# Minibinder variants against cyanobacterial DsrE

The target was the sulfur reduction protein DsrE from Cyanophyceae.

Target sequence: MTHYLILESRDPYDSADWGNIQEMVINLKRNGNNVTLFLLQNGVLPARKSTSFTKYFADLKKLEINILADFFSLQERGIQEISPSVEKSNIDQLIHMLFMPDTKTVWH

Starting binder sequence: MDFEEKGIELKVDENKGVIIIKVGGVEIFVGNSDQYDLAKEYDKYMREGKKEKAKEILKEMEKSGEFRMMLFLIKKLVEFLEENN

In silico complex, binder last:
Amino acid sequence: MTHYLILESRDPYDSADWGNIQEMVINLKRNGNNVTLFLLQNGVLPARKSTSFTKYFADLKKLEINILADFFSLQERGIQEISPSVEKSNIDQLIHMLFMPDTKTVWH
Amino acid sequence: MDFEEKGIELKVDENKGVIIIKVGGVEIFVGNSDQYDLAKEYDKYMREGKKEKAKEILKEMEKSGEFRMMLFLIKKLVEFLEENN
């Protein structure tokens, strides 16, 4: 079983890329992979509590897609409360995940 | 940062349109990068043994905020490897 670690650093409000990432992570999960979506920098912005993306993260969580947001990136942007479907993480945890066996890392 | 000194490899897979960064057994596939064309030139110069020209391309890539964020992660990766070696 392959684990896909997907790094998202772009603001979905400024990028047409969001729909592509959504489709990719769902397809990877439905193909029988473990999937982690790791949000970095401006990629953490949609994880704010009560945004238009809250339902999206809830739907991904229901598919058992792991959703992590970098704590430093949240702090830089003054974000204190995040979606209950998203867990706080950090760069050190990301580094450890990069070394996990059977992991394919894609930065989008 | 000196990629050769730190054991960092940057290549391009033109068939998939991705940049591939390798360091310490970790492989990162970078898609949809604003630095794709410069990364192709870097890869080409490195294959040709033209390391000084490749370093000039890398300096140009470092002007991108997106690329600098990627370098930050790579730097943390290198630091981790050096501490756990």

Every structure and binding outcome described here came from prediction, and none was measured.

## The loop at position 24 and the third helix

The first design carried G24F, in a binder loop, and predicted affinity fell. The glycine had only grazed target F99, and the phenylalanine found no lasting partner despite its large hydrophobic ring. In the binder's third helix, L73 picked up target I95 while L77 lost target L98. The starting design remained the template.

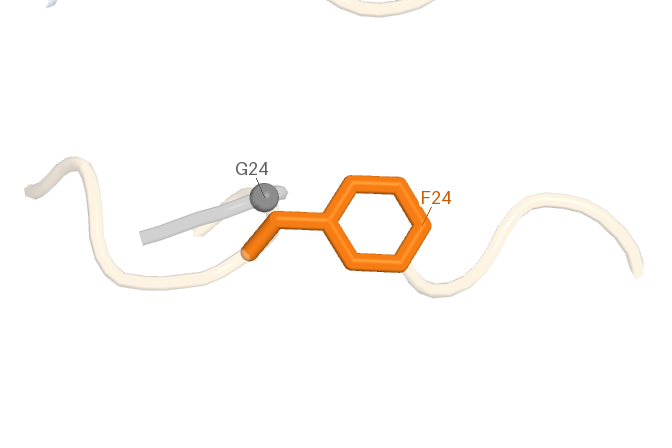
G24F, with no target residue near enough to draw; close-ups show the old side chain in gray, the new one in orange and target residues in blue. Each close-up shows one of several predicted models, with close polar atoms joined by dashes; only those that persist from model to model count as bonds in the text.

E66S, in the binder's third helix, was predicted to be neutral. The glutamate had formed a salt bridge with target R10, whereas the short, uncharged serine held no stable contact. The ion pair apparently added little, as is common when water competes for both charges. The template kept E66.

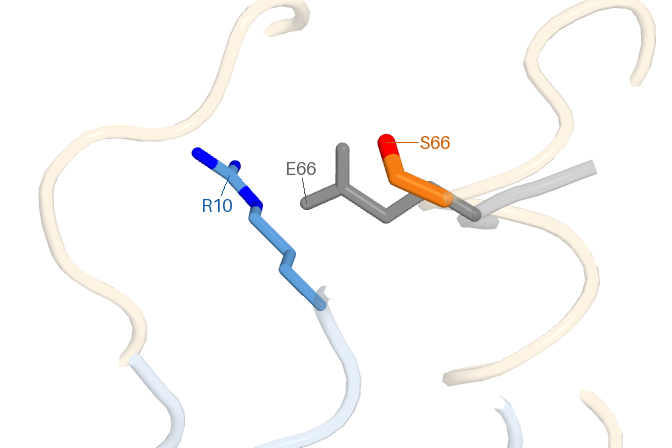
E66S, shown with target R10.

With G24L, back in the binder loop, computed binding went down, and the mutation was dropped. Leucine lost the glycine's faint contact with target F99, although binder M69 gained packing against target L40. Since an aliphatic and an aromatic residue fared alike, the loop may have needed a backbone conformation that glycine adopts more easily.

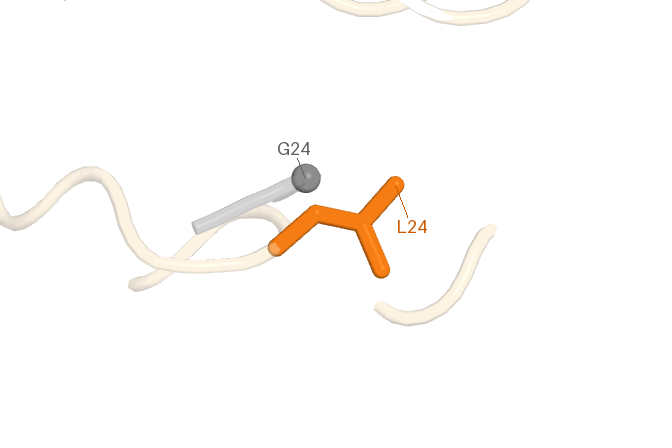
G24L, with no target residue close enough to be shown.

M70L, in the third helix, was predicted to be beneficial, and this design became the template. Methionine and leucine both lay against target W107, so the contacts alone did not explain the gain. Leucine has fewer rotatable bonds and may have paid less entropy to settle against the indole ring.

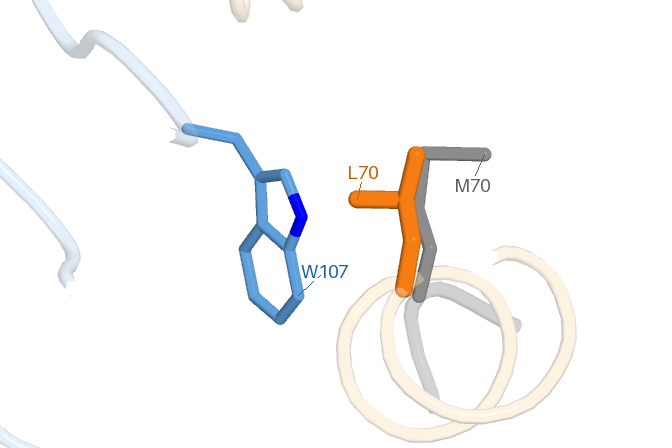
M70L beside target W107.

## The pairing strand and its surroundings

Computed binding held steady with F29V, in the binder's third strand, and the template stayed as it was. Both residues made main-chain hydrogen bonds to the backbone of target T105 and W107, pairing a binder strand with a target strand. Such bonds do not involve the side chain, which probably explained why the ring was dispensable.

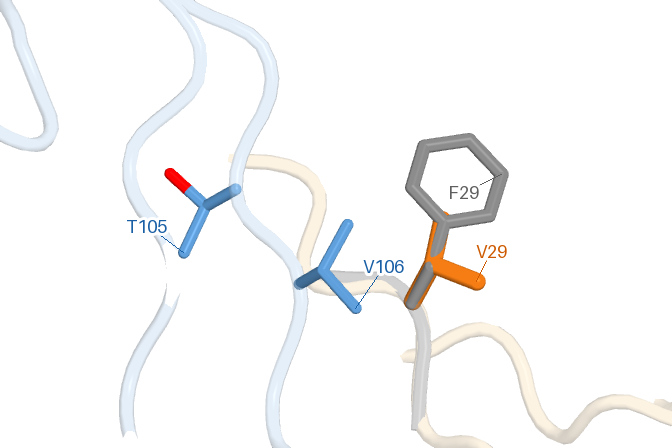
F29V, with target T105 and V106.

Predicted affinity fell sharply with L77P, in the third helix, and the leucine was retained. It had rested on a hydrophobic patch formed by target I95, L98 and F99. Proline maintained none of those contacts, and binder F80 also came away from target F99. Because proline lacks the amide hydrogen needed within a helix, it probably distorted the helix as well as removing a well-placed side chain.

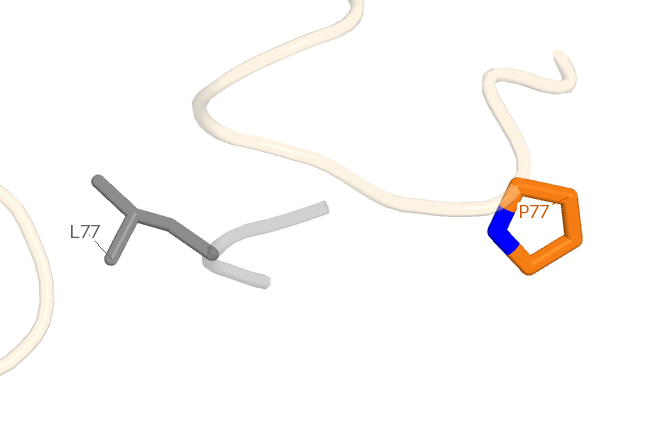
L77P, with the old binder laid onto the new pose and no target residue near enough to draw.

The charge reversal E27K, in the third strand, left predicted affinity about where it was and was not adopted. Glutamate and lysine each made only glancing contact with target T105. Tolerance of opposite charges suggested that this side chain had no important electrostatic partner on the target.

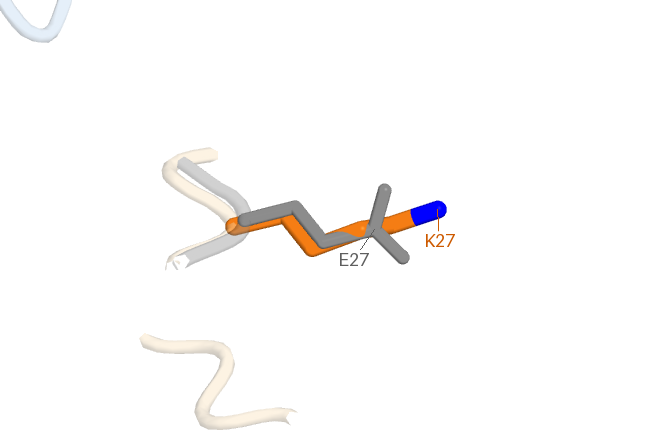
E27K, with no target residue within drawing distance.

N32E, in the binder loop following that strand, was predicted to be neutral. The backbone hydrogen bond to target R10 survived, but the asparagine's hydrogen bond to target D17 gave way to two negative charges lying close together. That would ordinarily be unfavorable, so solvent or loop flexibility may have softened the repulsion. N32 stayed in the template.

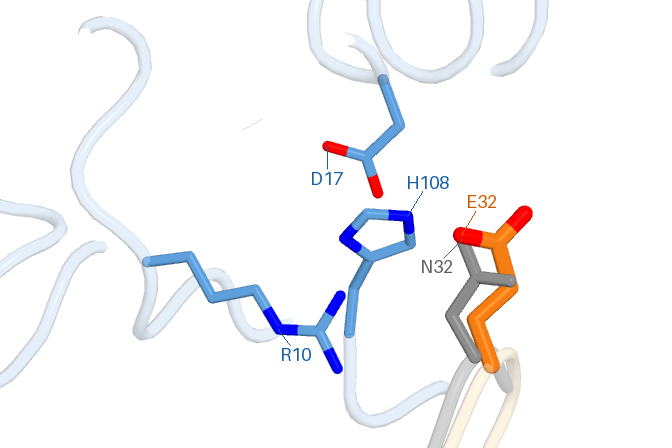
N32E among target R10, D17 and H108.

G24K put a lysine in the binder's loop at 24 and was predicted to be strongly deleterious. Like glycine, it merely brushed target F99, but farther along the chain binder V30 lost its packing on target W107. This fitted the idea that replacing the glycine disturbed the loop and the strand leading from it, though the contacts did not settle why lysine cost more than the hydrophobic residues. Glycine was kept.

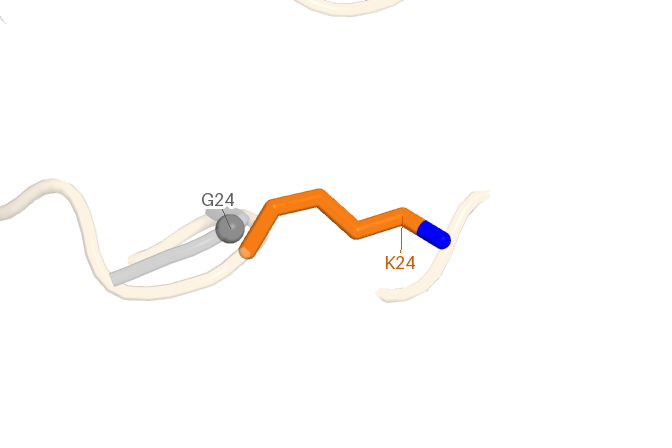
G24K, with no target residue lying close enough to appear.

Computed binding went down with V30I, in the third strand, so the template kept its valine. V30 had packed against target W107, whereas isoleucine hardly reached the ring. The two side chains differ by one methylene group, and the larger one made less contact, suggesting a space that suited valine and could not take the extra bulk in the same arrangement.

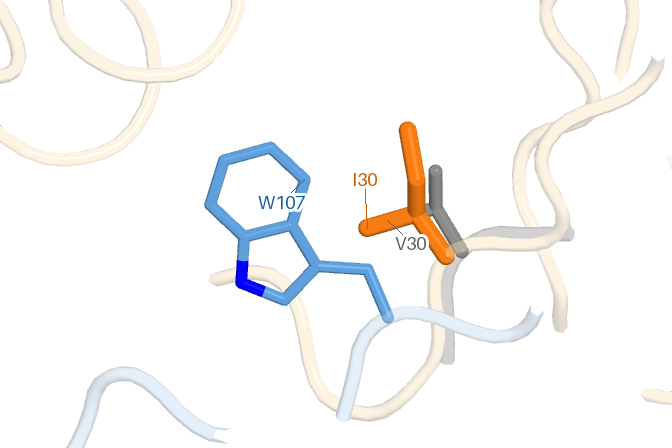
V30I next to target W107.

## Along the face of the third helix

With M69D, in the binder's third helix, predicted affinity rose, and the mutation joined M70L in the template. Aspartate lay against target Q41 and W107, just as methionine had in the preceding template, so no new contact accounted for the result. A short polar side chain may have better suited the surroundings of the glutamine's amide, although no hydrogen bond was seen.

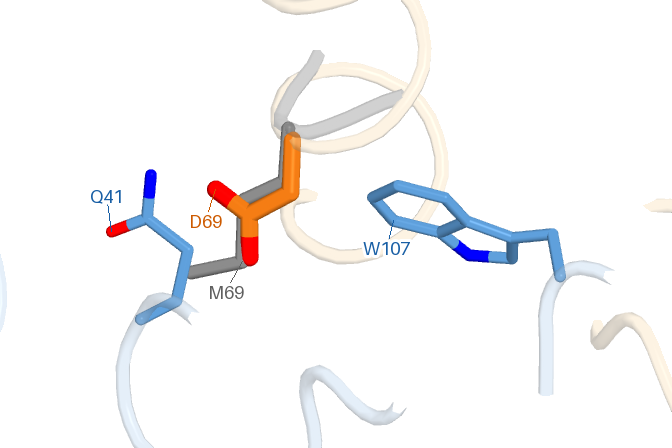
M69D, with target Q41 and W107.

L81F, near the end of the same helix, was predicted to be deleterious and was set aside. Leucine had packed against target F99, but phenylalanine made no persistent contact with the target. Two aromatic rings pack well only at suitable distances and angles, and the helix presumably could not present the rigid ring that way.

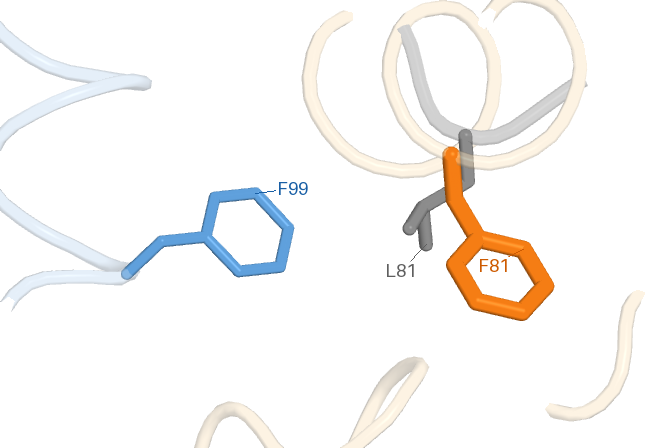
L81F, shown with target F99.

## The third strand and the region around target R10

Computed binding went down steeply with I28N, in the third strand, and the mutation was rejected. Isoleucine had packed on target T105. With asparagine the binder could not be placed reliably on the target, so its contacts could not be interpreted. A β-branched hydrophobic residue favors strand geometry and can shield backbone hydrogen bonds from water, and asparagine probably served poorly in both roles.

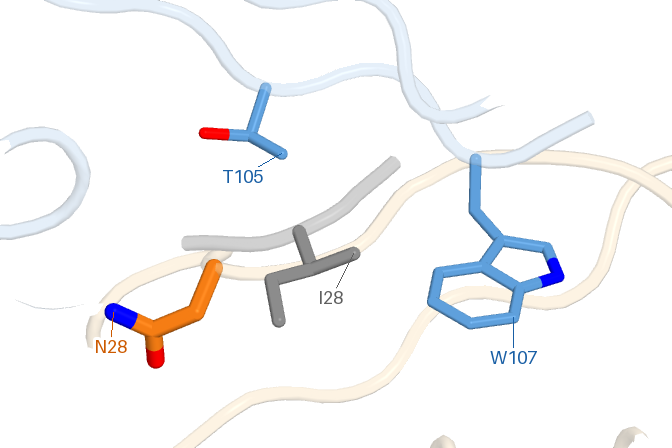
I28N, with target T105 and W107.

G31I, farther along the same strand, was predicted to be beneficial. Glycine had offered only main-chain hydrogen bonding to target W107. Isoleucine preserved that, added a backbone hydrogen bond to target R10, and nestled against target I21, M24, V106 and H108. Binder N32 also gained packing on target D17, while binder L77 lost target I95. The likeliest source of the gain was that the new side chain filled a largely hydrophobic site that glycine had left vacant. The template now carried G31I/M69D/M70L.

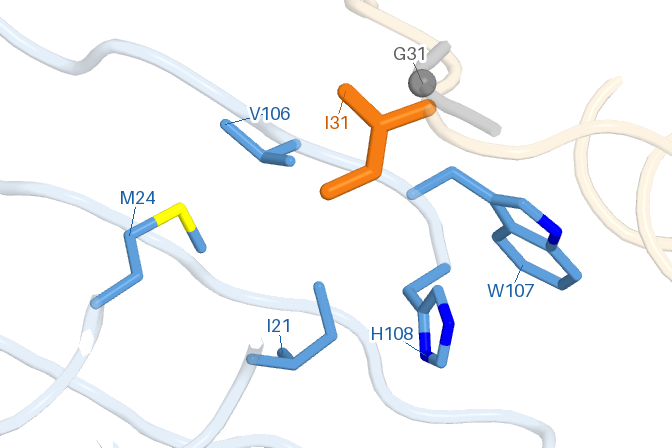
G31I among target I21, M24, V106, W107 and H108.

On this template, E66Q in the third helix made no appreciable difference to predicted affinity and was not carried forward. Glutamine gave up the salt bridge to target R10 and only skimmed that residue and target W107. Because it removes the charge while keeping nearly the same shape, it indicated more directly than serine that the charge contributed little.

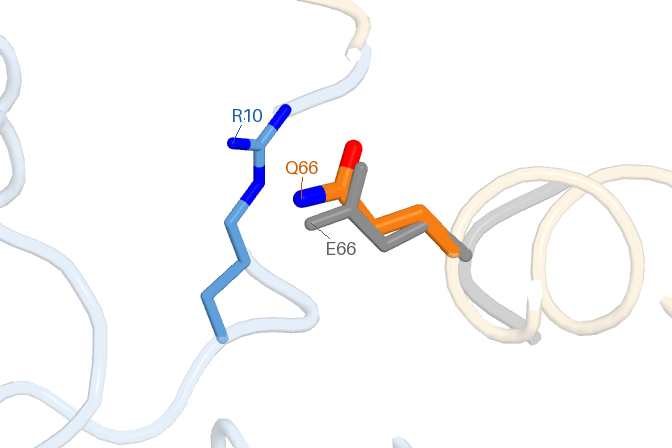
E66Q beside target R10.

E66D, which kept the charge on a shorter side chain, was likewise predicted to be neutral. Aspartate did not form the salt bridge and had only marginal contact with target R10 and W107. The template retained E66, but neither length nor charge seemed to matter much at this position.

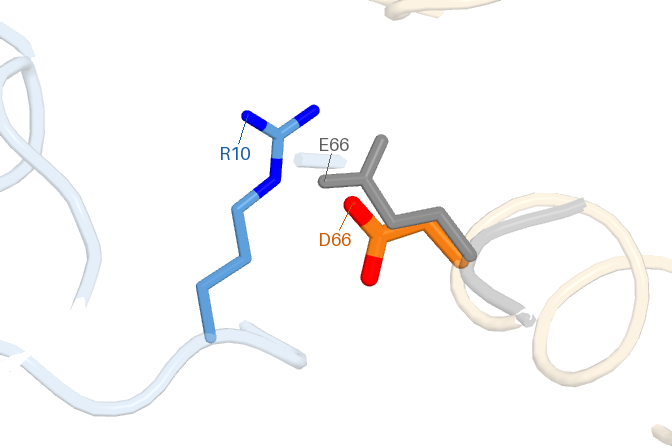
E66D, with target R10.

F29V was tried again, now with I31 nearby in the binder strand, and computed binding was essentially unchanged. The main-chain pairing with target T105 and W107 persisted as before. Filling the site at 31 had apparently made the ring at 29 no more important, and the template was left alone.

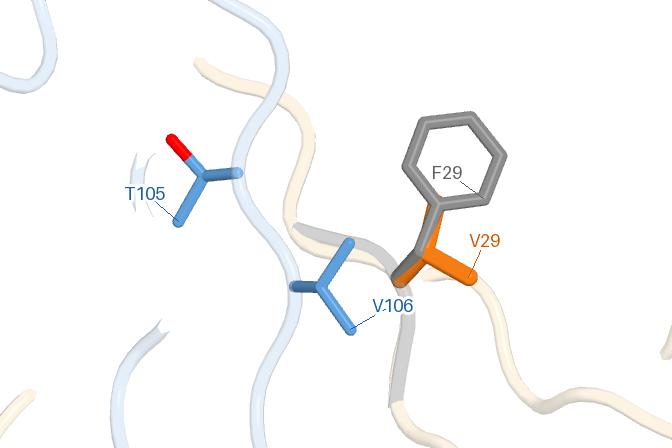
F29V on the template containing I31, with target T105 and V106.

Predicted affinity fell with S33W, in the binder loop after the third strand, and serine was retained. It had lightly touched target R10, while tryptophan found no settled contact. Binder L77 regained target I95, but binder I31 lost target M24. The bulky indole may have shifted the binder enough to loosen the fit of I31 while adding no packing of its own.

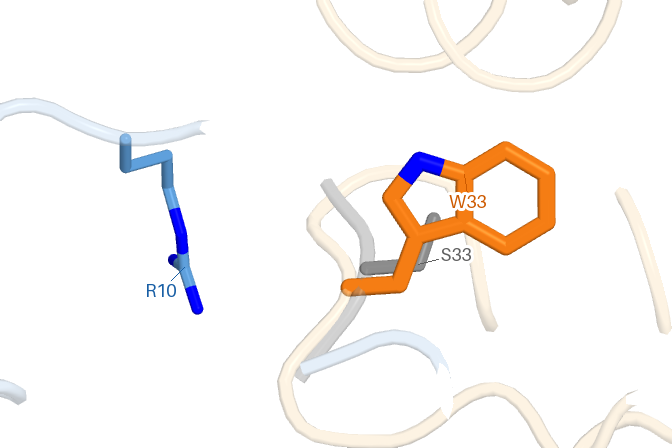
S33W, shown with target R10.

F29S placed a small polar residue in the third strand and was predicted to be neutral, leaving F29 in the template. Serine made the same backbone hydrogen bonds to target T105 and W107 as phenylalanine. With aromatic, branched and polar residues all tolerated, this position appeared to act through its main chain.

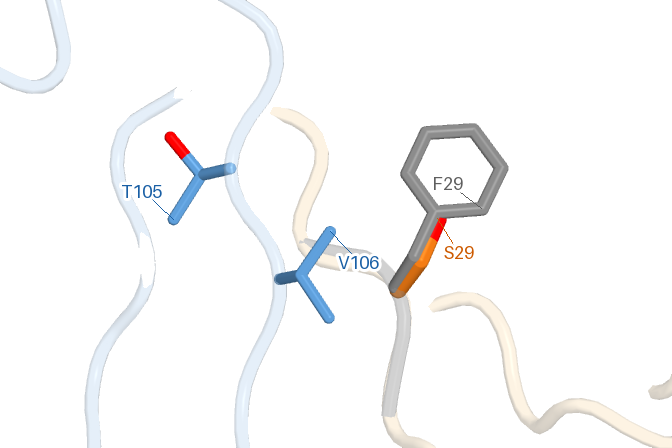
F29S, with target T105 and V106.

## The interface as a whole

The best design overall carried G31I/M69D/M70L. Its predicted binding was far better than that of the starting design, and its interface was modelled with confidence.

Final binder sequence: MDFEEKGIELKVDENKGVIIIKVGGVEIFVINSDQYDLAKEYDKYMREGKKEKAKEILKEMEKSGEFRDLLFLIKKLVEFLEENN

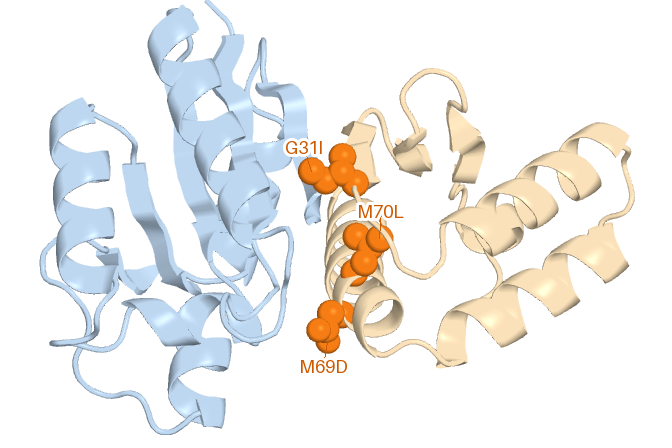
The final complex, with the target in pale blue, the binder in pale orange and the side chains changed by G31I/M69D/M70L as orange spheres.

The predictions favored a binder that paired a strand with the backbone of target T105 and W107 and supported that pairing with well-fitted hydrophobic side chains. On the binder, this meant isoleucine at 28 against target T105, valine at 30 against target W107, and isoleucine at 31 reaching target I21, M24, V106 and H108.

In the binder's third helix, they favored aspartate over methionine at 69, beside target Q41 and W107, and leucine over methionine at 70, on target W107. Leucines at 77 and 81 covered the target's hydrophobic patch at L98 and F99. Binder V26, L73, K76 and F80 also packed along that target helix, though they were never varied. Binder positions 27, 29, 32 and 66 tolerated every replacement tried, even at the cost of a hydrogen bond or salt bridge.

The predictions disfavored replacing the binder's loop glycine at 24, putting polar asparagine at 28, or interrupting the helix with proline at 77. Extra bulk at 30, 33 and 81 also lowered computed binding. A larger side chain was favored only at 31, where the target offered a largely hydrophobic site to receive it.